An acidic protein surface with greasy patches and an exposed strand edge asks a binder for three kinds of chemistry at once: complementary charge, well-fitted nonpolar packing and backbone hydrogen bonds. The target here, a DUF3194 domain-containing protein from unclassified Candidatus Bathyarchaeota, offers such a site along a helix and the neighbouring strand. The binder is a nanobody of 119 residues. All structures and changes in binding described here come from calculation, and none from measurement.

Target sequence: MGRPSVPVSSMTYEAIEELCERAEEAARRYILARVPRRSITDLTITVDAEETEDGDLNVNVDVEVKLSPTMRNFDVEGLVNEAVEASFKAVEDYLGKT

Starting nanobody: QVQLVESGGGLVQPGGSLRLSCAASGSIANARRVGWYRQAPGEQRESVASMANERILMYADSVKGRFTISRDNAKNTVALQMNSLKPEDTAVYYCHAILRRGDDDEDYWGQGTQVTVSS

Predicted complex (target, then binder):
């Protein structure tokens, strides 16, 4: 299957799990492409999804990055913000909007 | 061309609430994504809340459980309900939409509305 086409109101639990995994992978990939792995002292990416009473899907993205002291001038907040955006794009792409 | 105009910003005490509204001059019903970003002085603009496929609501962790994005296609508006506001929520908030136009995406941004959370 080239792309998912399942509407939110009919998404399976498995599809929601895959969506979250892709969002996490996108954030992780973004970060690892921009800082050396040896410079990362903590990297925690959590993507949660839950269905609302109205049938919407709430997806919450948490990215926490700590870098070694040798990177003290690096814009960690900017990196985190861009990684969150990468997760949002991955969710959009999973929904098959091209 | 779509024009986005934000409203609803203001000064509020910590713990208070505000509702931001974004009126679009053209239809945003076919937008791939609509959302809210914010920027504090001296900082980069950051994603706050975003909506894809009308039913997928995405939030940055810093606003989880406190902010709710919604859309009213009949009124051609996007809203951000902001509860339990904290001083760190102080920023200019921007409405954003991505519309598919042929094979290209086009980004549209509002002018921004100031939210200040202070005692």
């Amino acid at each position: 299957m080239g792309r998912p086409s399942v509407p939110v109101s009919s998404m399976t639990y498995e599809a929601i799990e895959e969506l979250c995994e892709r969002a996490e992978e996108a954030a992780r990939r973004y970060i690892l492409a921009r800082v050396p792995r040896r410079s990362i002292t903590d990297l925690t990416i959590t993507v949660d999804a839950e269905e609302t009473e109205d049938g919407d899907l709430n997806v919450n993205v948490d990215v926490e990055v700590k870098l070694s002291p040798t990177m003290r001038n690096f814009d960690v907040e900017g990196l985190v913000n861009e990684a969150v955006e990468a997760s949002f794009k991955a969710v959009e792409d999973y929904l098959g909007k091209t | 061309q779509v024009q986005l105009v934000e409203s609803g910003g203001g000064l509020v005490q910590p713990g208070g609430s505000l509702r931001l509204s974004c009126a679009a001059s053209g239809s945003i019903a076919n937008a791939r994504r609509v959302g809210w970003y914010r920027q504090a002085p001296g900082e980069q603009r950051e994603s706050v809340a975003s909506m894809a496929n009308e039913r997928i609501l995405m939030y940055a962790d810093s606003v989880k459980g406190r902010f709710t994005i919604s859309r009213d296609n009949a009124k051609n508006t996007v809203a951000l309900q902001m509860n339990s506001l904290k001083p760190e929520d102080t920023a200019v908030y921007y409405c954003h939409a991505i519309l598919r136009r042929g094979d290209d995406d086009e980004d549209y941004w509002g002018q921004g509305t100031q939210v200040t959370v202070s005692s």

Numbering runs sequentially along each chain and follows no antibody scheme. In the starting model, the nanobody's Arg32 and Arg33 in CDR1 meet glutamates on the target helix, while CDR2 pairs with the target strand and lays side chains against Phe88, Val91 and Leu95 of the helix. Each step makes replacements in the running best, initially the starting nanobody, and is compared with it.

The first step, p.Arg32Gln + p.Ile56Trp, is predicted to be severely damaging. Arg32 forms a salt bridge with target Glu92, and Ile56 in CDR2 rests against target Val8, Leu57 and Leu95. The variant cannot be placed on the target with confidence. Lost charge or the bulk of the indole could be responsible, and the pair does not separate them.

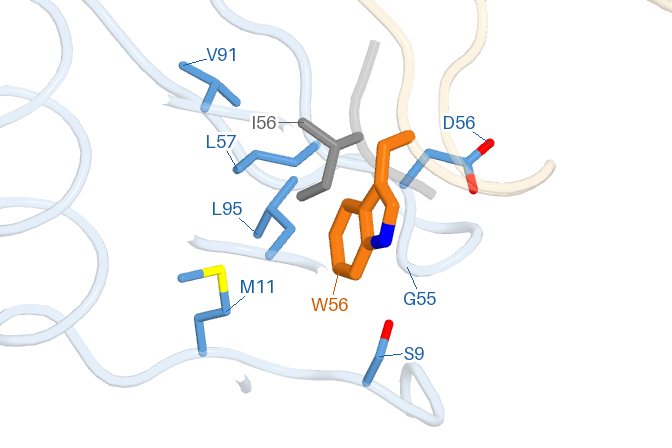
Close-up of p.Ile56Trp near target Leu57, Val91 and Leu95, with the old side chain gray, the new one orange and target residues blue. In every panel, a dashed line is a polar contact in that particular model; only those that persist from model to model count as bonds in the text.

With p.Arg32Asn + p.Arg33Lys, the nanobody is far less likely to bind, by the model. Both arginines pair with target Glu92, and Arg33 also reaches Glu85. No reliable complex emerges. Asparagine is short and neutral, and lysine, though positive, may span two carboxylates less well than a guanidinium group.

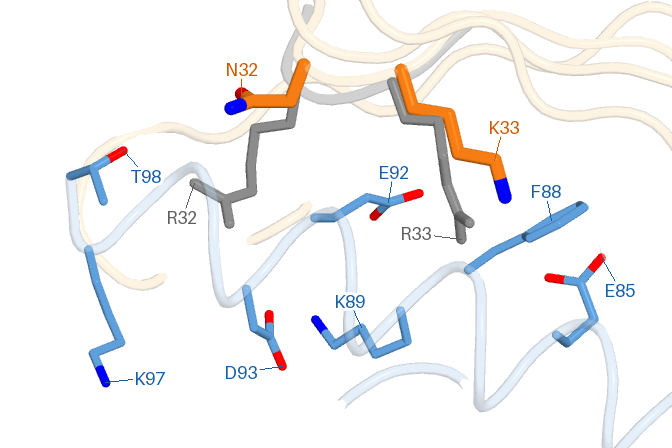
The replacements p.Arg32Asn + p.Arg33Lys, shown with target Glu85, Phe88, Glu92 and Asp93.

The calculation strongly disfavors p.Ser50Thr. Ser50 in CDR2 lies against target Phe88, and adding just one methyl group leaves the binding mode uncertain. This suggests little room for a branched side chain beside the ring.

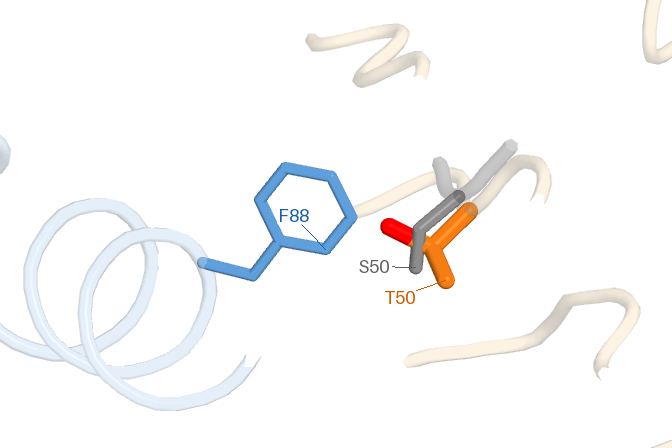
The site of p.Ser50Thr beside target Phe88.

Next, p.Tyr59Phe is predicted to be tolerated, with no clear change. This CDR2 residue hydrogen-bonds through its backbone to target Val59 and Val61, and phenylalanine keeps those bonds while touching target Asn58. Elsewhere, the nanobody's Arg33 gains contact with target Phe88 and its Arg55 loses a salt bridge to target Asp56. The hydroxyl appears dispensable, but the running best keeps tyrosine.

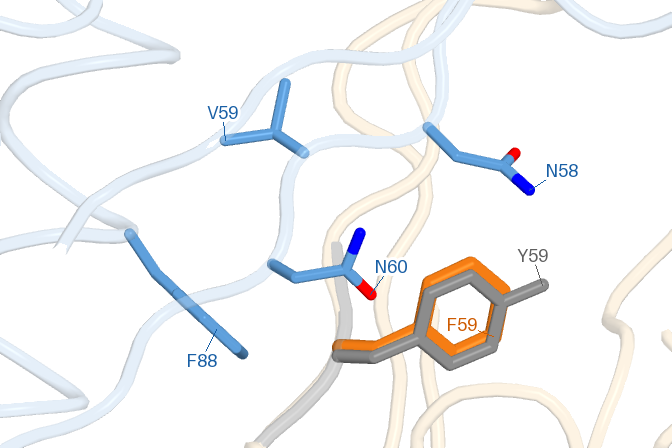
A view of p.Tyr59Phe with target Asn58, Val59 and Asn60.

The replacement p.Arg55Phe is predicted to impair binding. Arg55 in CDR2 touches target Val8, pairs with Asp56 and makes a backbone hydrogen bond to Leu57. Phenylalanine retains the backbone bond and spreads over target Val6, Pro7 and Val8, but cannot form the salt bridge. Extra nonpolar contact there apparently does not make up for arginine.

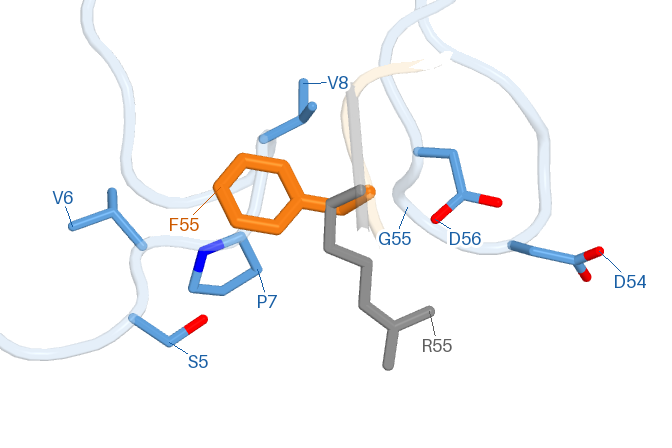
Target Val6, Pro7, Val8 and Asp56 around p.Arg55Phe.

For p.Arg32Pro + p.Ser50Thr, the predicted damage is large. The model finds no dependable arrangement to replace the original contacts with target Glu92 and Phe88. Proline removes a charge and constrains CDR1, but threonine alone already has a similar effect, so proline's share is unknown.

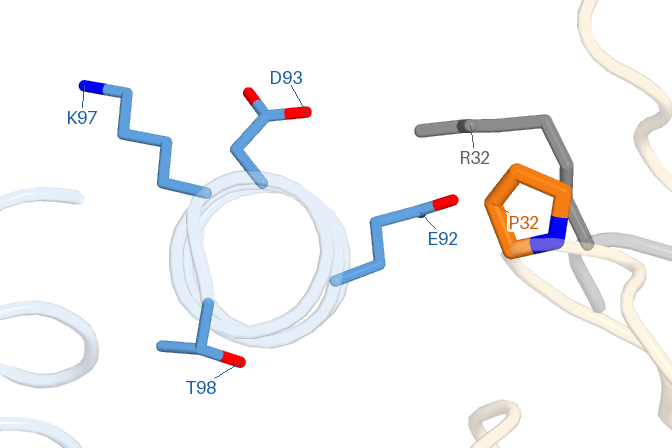
The replacement p.Arg32Pro, drawn with target Glu92 and Asp93.

The combination p.Ile56Ala + p.Tyr59Trp is disfavored by the calculation. Alanine only grazes target Leu57, Val91 and Leu95, where isoleucine made firm nonpolar contacts. Tryptophan keeps the strand pairing, lies against target Asn58 and Asn60, and adds a hydrogen bond involving Asn60. The nanobody also loses contacts with target Asn81 and Asp56. An underfilled patch at position 56 is plausible, though neither replacement is isolated.

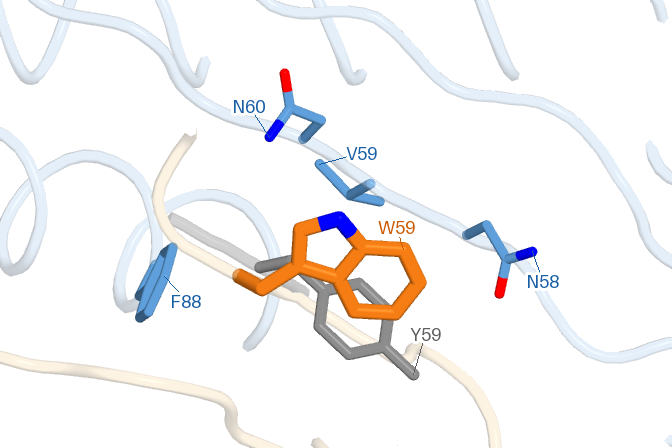
Close-up of p.Tyr59Trp alongside target Asn58, Val59 and Asn60.

Introducing p.Arg32Lys + p.Ile56Lys is predicted to impair binding greatly, and no trustworthy pose results. Lysine at 32 preserves the charge facing target Glu92, whereas lysine at 56 brings a charge to target Val8, Leu57 and Leu95. The second is the likelier problem, since burying an unpaired charge is costly.

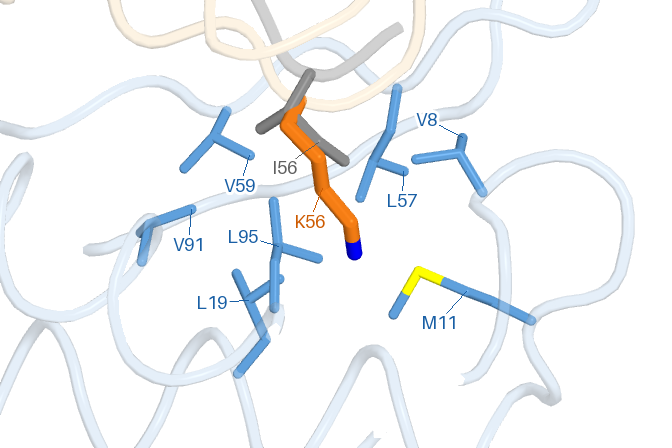
The p.Ile56Lys variant laid onto the earlier design's pose, among target Val8, Leu57, Val91 and Leu95.

On its own, p.Ile56Tyr makes the nanobody less likely to bind, by the model. The ring still contacts target Leu57 and Leu95 but exchanges Val8 for Met11, and the neighbouring Arg55 loses its salt bridge to target Asp56. The patch seems to suit the shape of isoleucine better than a larger aromatic group.

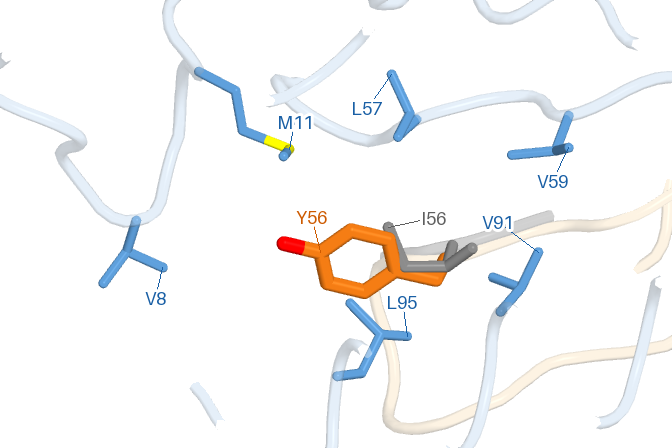
Target Val8, Met11, Leu57 and Leu95 around p.Ile56Tyr.

At another CDR2 position, p.Asn53Lys is predicted to be damaging. Asparagine just brushes target Leu95, and lysine finds no lasting partner. So small a change in contacts does not explain the result.

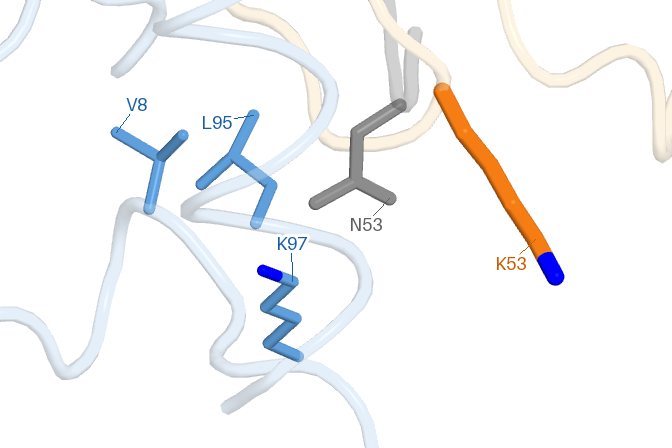
A view of p.Asn53Lys with target Val8, Leu95 and Lys97.

The step p.Leu57Tyr + p.Met58Leu is predicted to impair binding. In CDR2, Tyr57 keeps the backbone bonds to target Leu57 and Val59, adds a hydrogen bond to Asp56 and touches Asn58. Leu58 retains methionine's contacts with target Phe88 and Val91 and adds Val59. These contacts offer no explanation, and show that touching more residues need not improve a design.

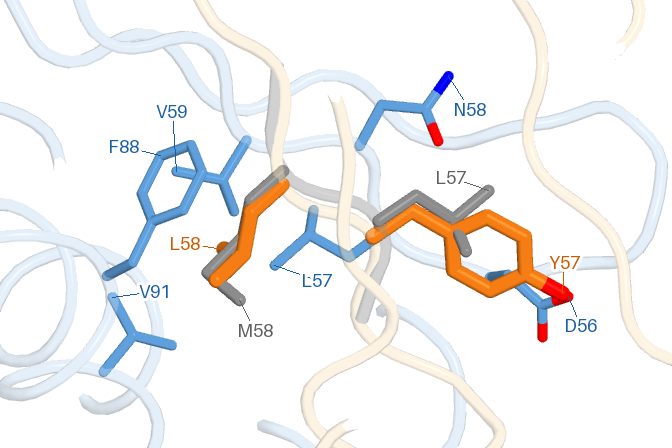
The pair p.Leu57Tyr + p.Met58Leu, with target Asp56, Asn58, Phe88 and Val91.

In CDR3, p.Ile98Arg is predicted to be advantageous. Isoleucine has no persistent contact with the target, whereas arginine forms a salt bridge with target Glu92. That pairing probably outweighs the drawbacks: Arg98 lies near target Lys89, the nanobody's Asp105 now sits near Glu92, and polar links from its Gln44 to target Asp75 and its Arg55 to target Asp56 disappear. This variant becomes the running best.

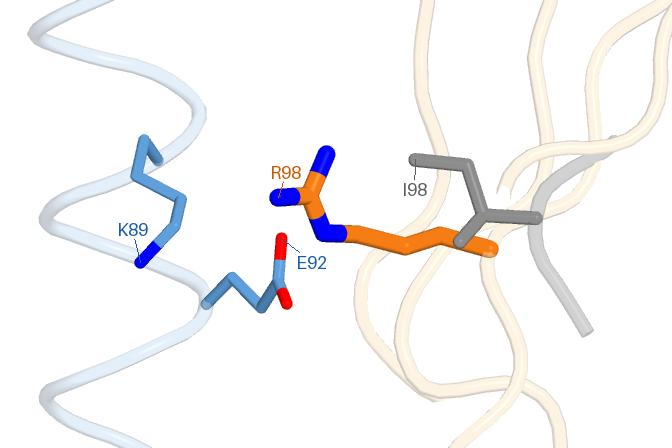
The replacement p.Ile98Arg beside target Lys89 and Glu92.

The calculation favors p.Arg32Lys + p.Leu57Arg. Lys32 keeps the salt bridge to target Glu92, though not one that Arg32 makes with Asp93 in the running best. Arg57 turns leucine's simple contact with target Asp56 into a salt bridge and preserves the strand pairing, while the nanobody's Tyr59 gains contact with target Asn58. The new charge pair is the likely benefit, although it is not tested alone. Both replacements are carried forward.

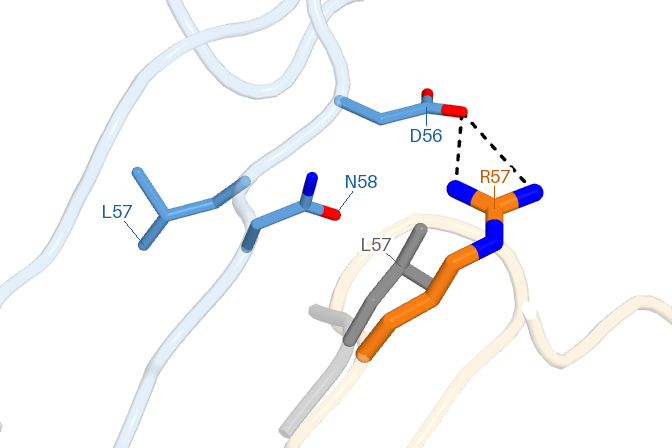
Close-up of p.Leu57Arg with target Asp56, Leu57 and Asn58.

With p.Met58Lys + p.Asp105Arg, binding is predicted to be badly impaired, and the model no longer settles on a complex. Arginine at 105 in CDR3 would remove a negative charge near target Glu92, which looks reasonable. Lysine at 58, however, puts a charge where methionine lies against target Phe88 and Val91, making it the more probable cause.

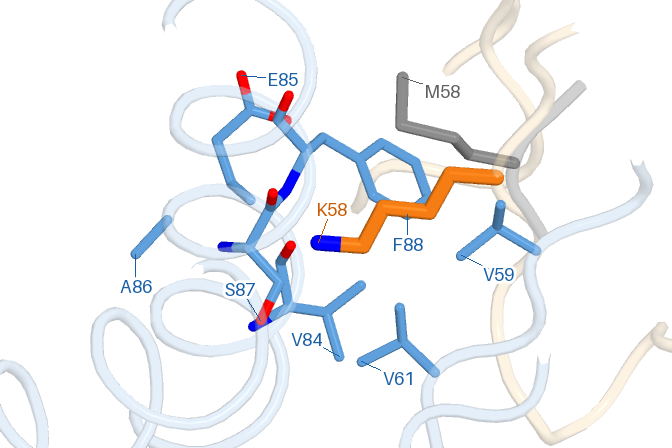
The p.Met58Lys variant overlaid on the earlier design's pose, with target Val59, Val61, Ser87 and Phe88.

The CDR2 pair p.Ala52Tyr + p.Glu54Asp is predicted to improve binding. Alanine scarcely reaches target Val91, Glu92 and Leu95; tyrosine packs against all three and hydrogen-bonds to the backbone of Phe88. Asp54 only skims target Asp56, where glutamate had no stable contact. The nanobody's Met58 also gains target Val59 and Val61, and its Gln44 gains Gly78. Filling space along the helix with tyrosine is the likeliest explanation, though the two replacements are untested separately. Both enter the running best.

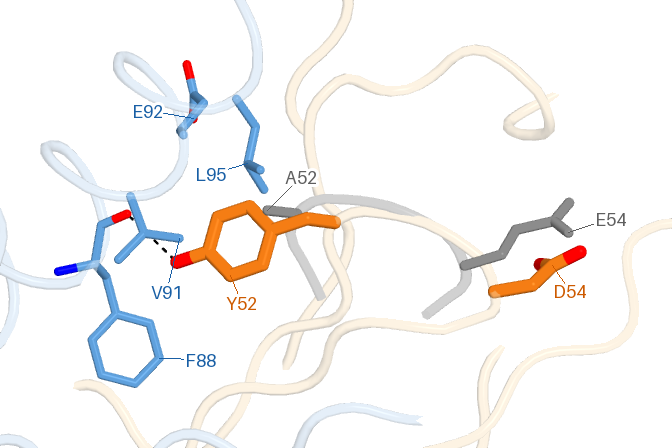
The pair p.Ala52Tyr + p.Glu54Asp, drawn with target Phe88, Val91, Glu92 and Leu95.

After p.Arg55Asn + p.Ile56Gln, the nanobody is much less likely to bind, by the model. In the running best, Arg55 again pairs with target Asp56 and also bonds to the backbone of target Asp54, while Ile56 contacts target Leu95. The variant has no convincing pose, perhaps because two neutral amides supply neither the charge nor the nonpolar surface.

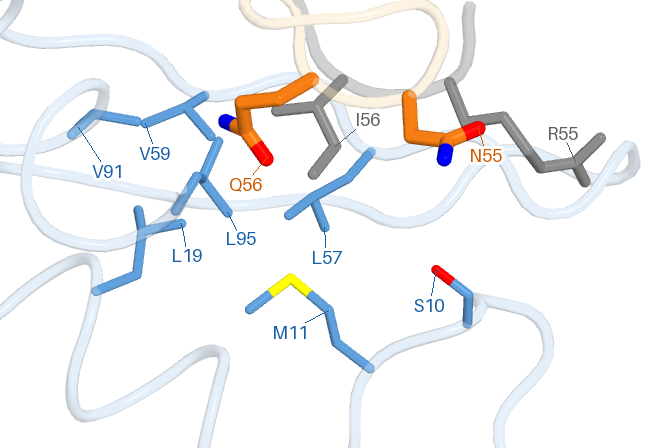
The p.Arg55Asn + p.Ile56Gln variant placed on the earlier design's pose, near target Met11, Leu57 and Leu95.

The step p.Arg33Tyr + p.Ile56Val is heavily disfavored by the calculation, and its placement is unresolved. Arg33 bridges target Glu85 and Glu92 and lies against Phe88, and tyrosine cannot reproduce those salt bridges. Valine trims the side chain touching target Leu95. The lost charge looks the larger change, but either could contribute.

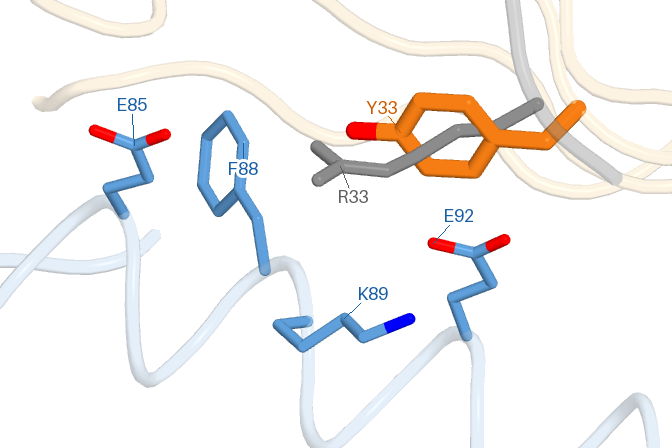
Target Glu85, Phe88, Lys89 and Glu92 around p.Arg33Tyr.

Combining p.Ser50Thr + p.Tyr59Trp is predicted to be very damaging. Threonine still touches target Phe88, and tryptophan keeps the strand pairing while adding contacts with target Asn58 and Asn60. The nanobody's Ile56 gains target Leu57, but its Gln44 loses Gly78 and its Arg98 moves away from Lys89. These shifts hardly account for so large a drop, which does agree with the other variants carrying Thr50.

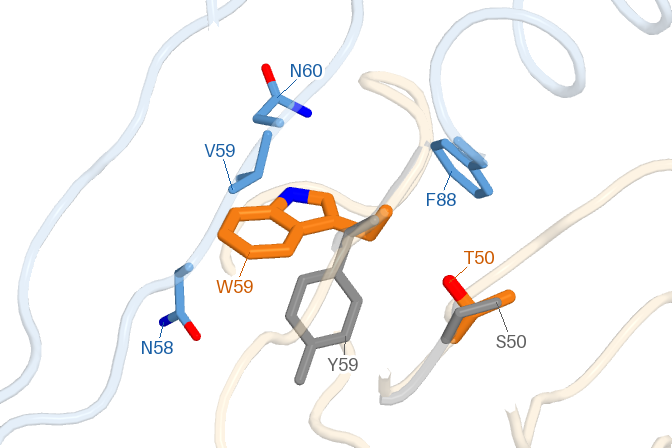
The pair p.Ser50Thr + p.Tyr59Trp, with target Asn58, Asn60 and Phe88.

The best design overall carries p.Arg32Lys + p.Ala52Tyr + p.Glu54Asp + p.Leu57Arg + p.Ile98Arg. It is far more likely to bind than the start, by the model, and its interface is predicted with confidence.

Final nanobody: QVQLVESGGGLVQPGGSLRLSCAASGSIANAKRVGWYRQAPGEQRESVASMYNDRIRMYADSVKGRFTISRDNAKNTVALQMNSLKPEDTAVYYCHARLRRGDDDEDYWGQGTQVTVSS

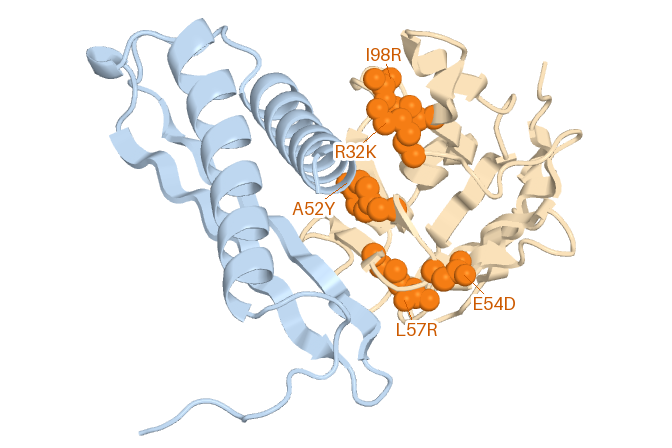
The whole final complex, with the target pale blue, the nanobody pale orange and side chains that differ from the start as orange spheres.

The predictions favor positive side chains aimed at particular carboxylates. Target Glu92 is met by the nanobody's Lys32, Arg33 and Arg98, and target Asp56 by its Arg55 and Arg57. Target Glu85 pairs with Arg33 and takes hydrogen bonds from framework Tyr37 and Ser47, which are never varied. Along the strand, backbone bonds from nanobody positions 55, 57, 59 and 61 hold the register, and either tyrosine or phenylalanine serves at 59.

Against target Phe88, Val91 and Leu95, the calculation prefers a close fit from the nanobody: small serine at 50, tyrosine at 52, isoleucine at 56 and methionine at 58. It argues against threonine at 50, loss of arginine at 33 or 55, and added positive charge with no acidic partner. Designs with a charged, polar, smaller or aromatic residue at 56, or lysine at 58, are also disfavored, although most of that evidence comes from paired replacements.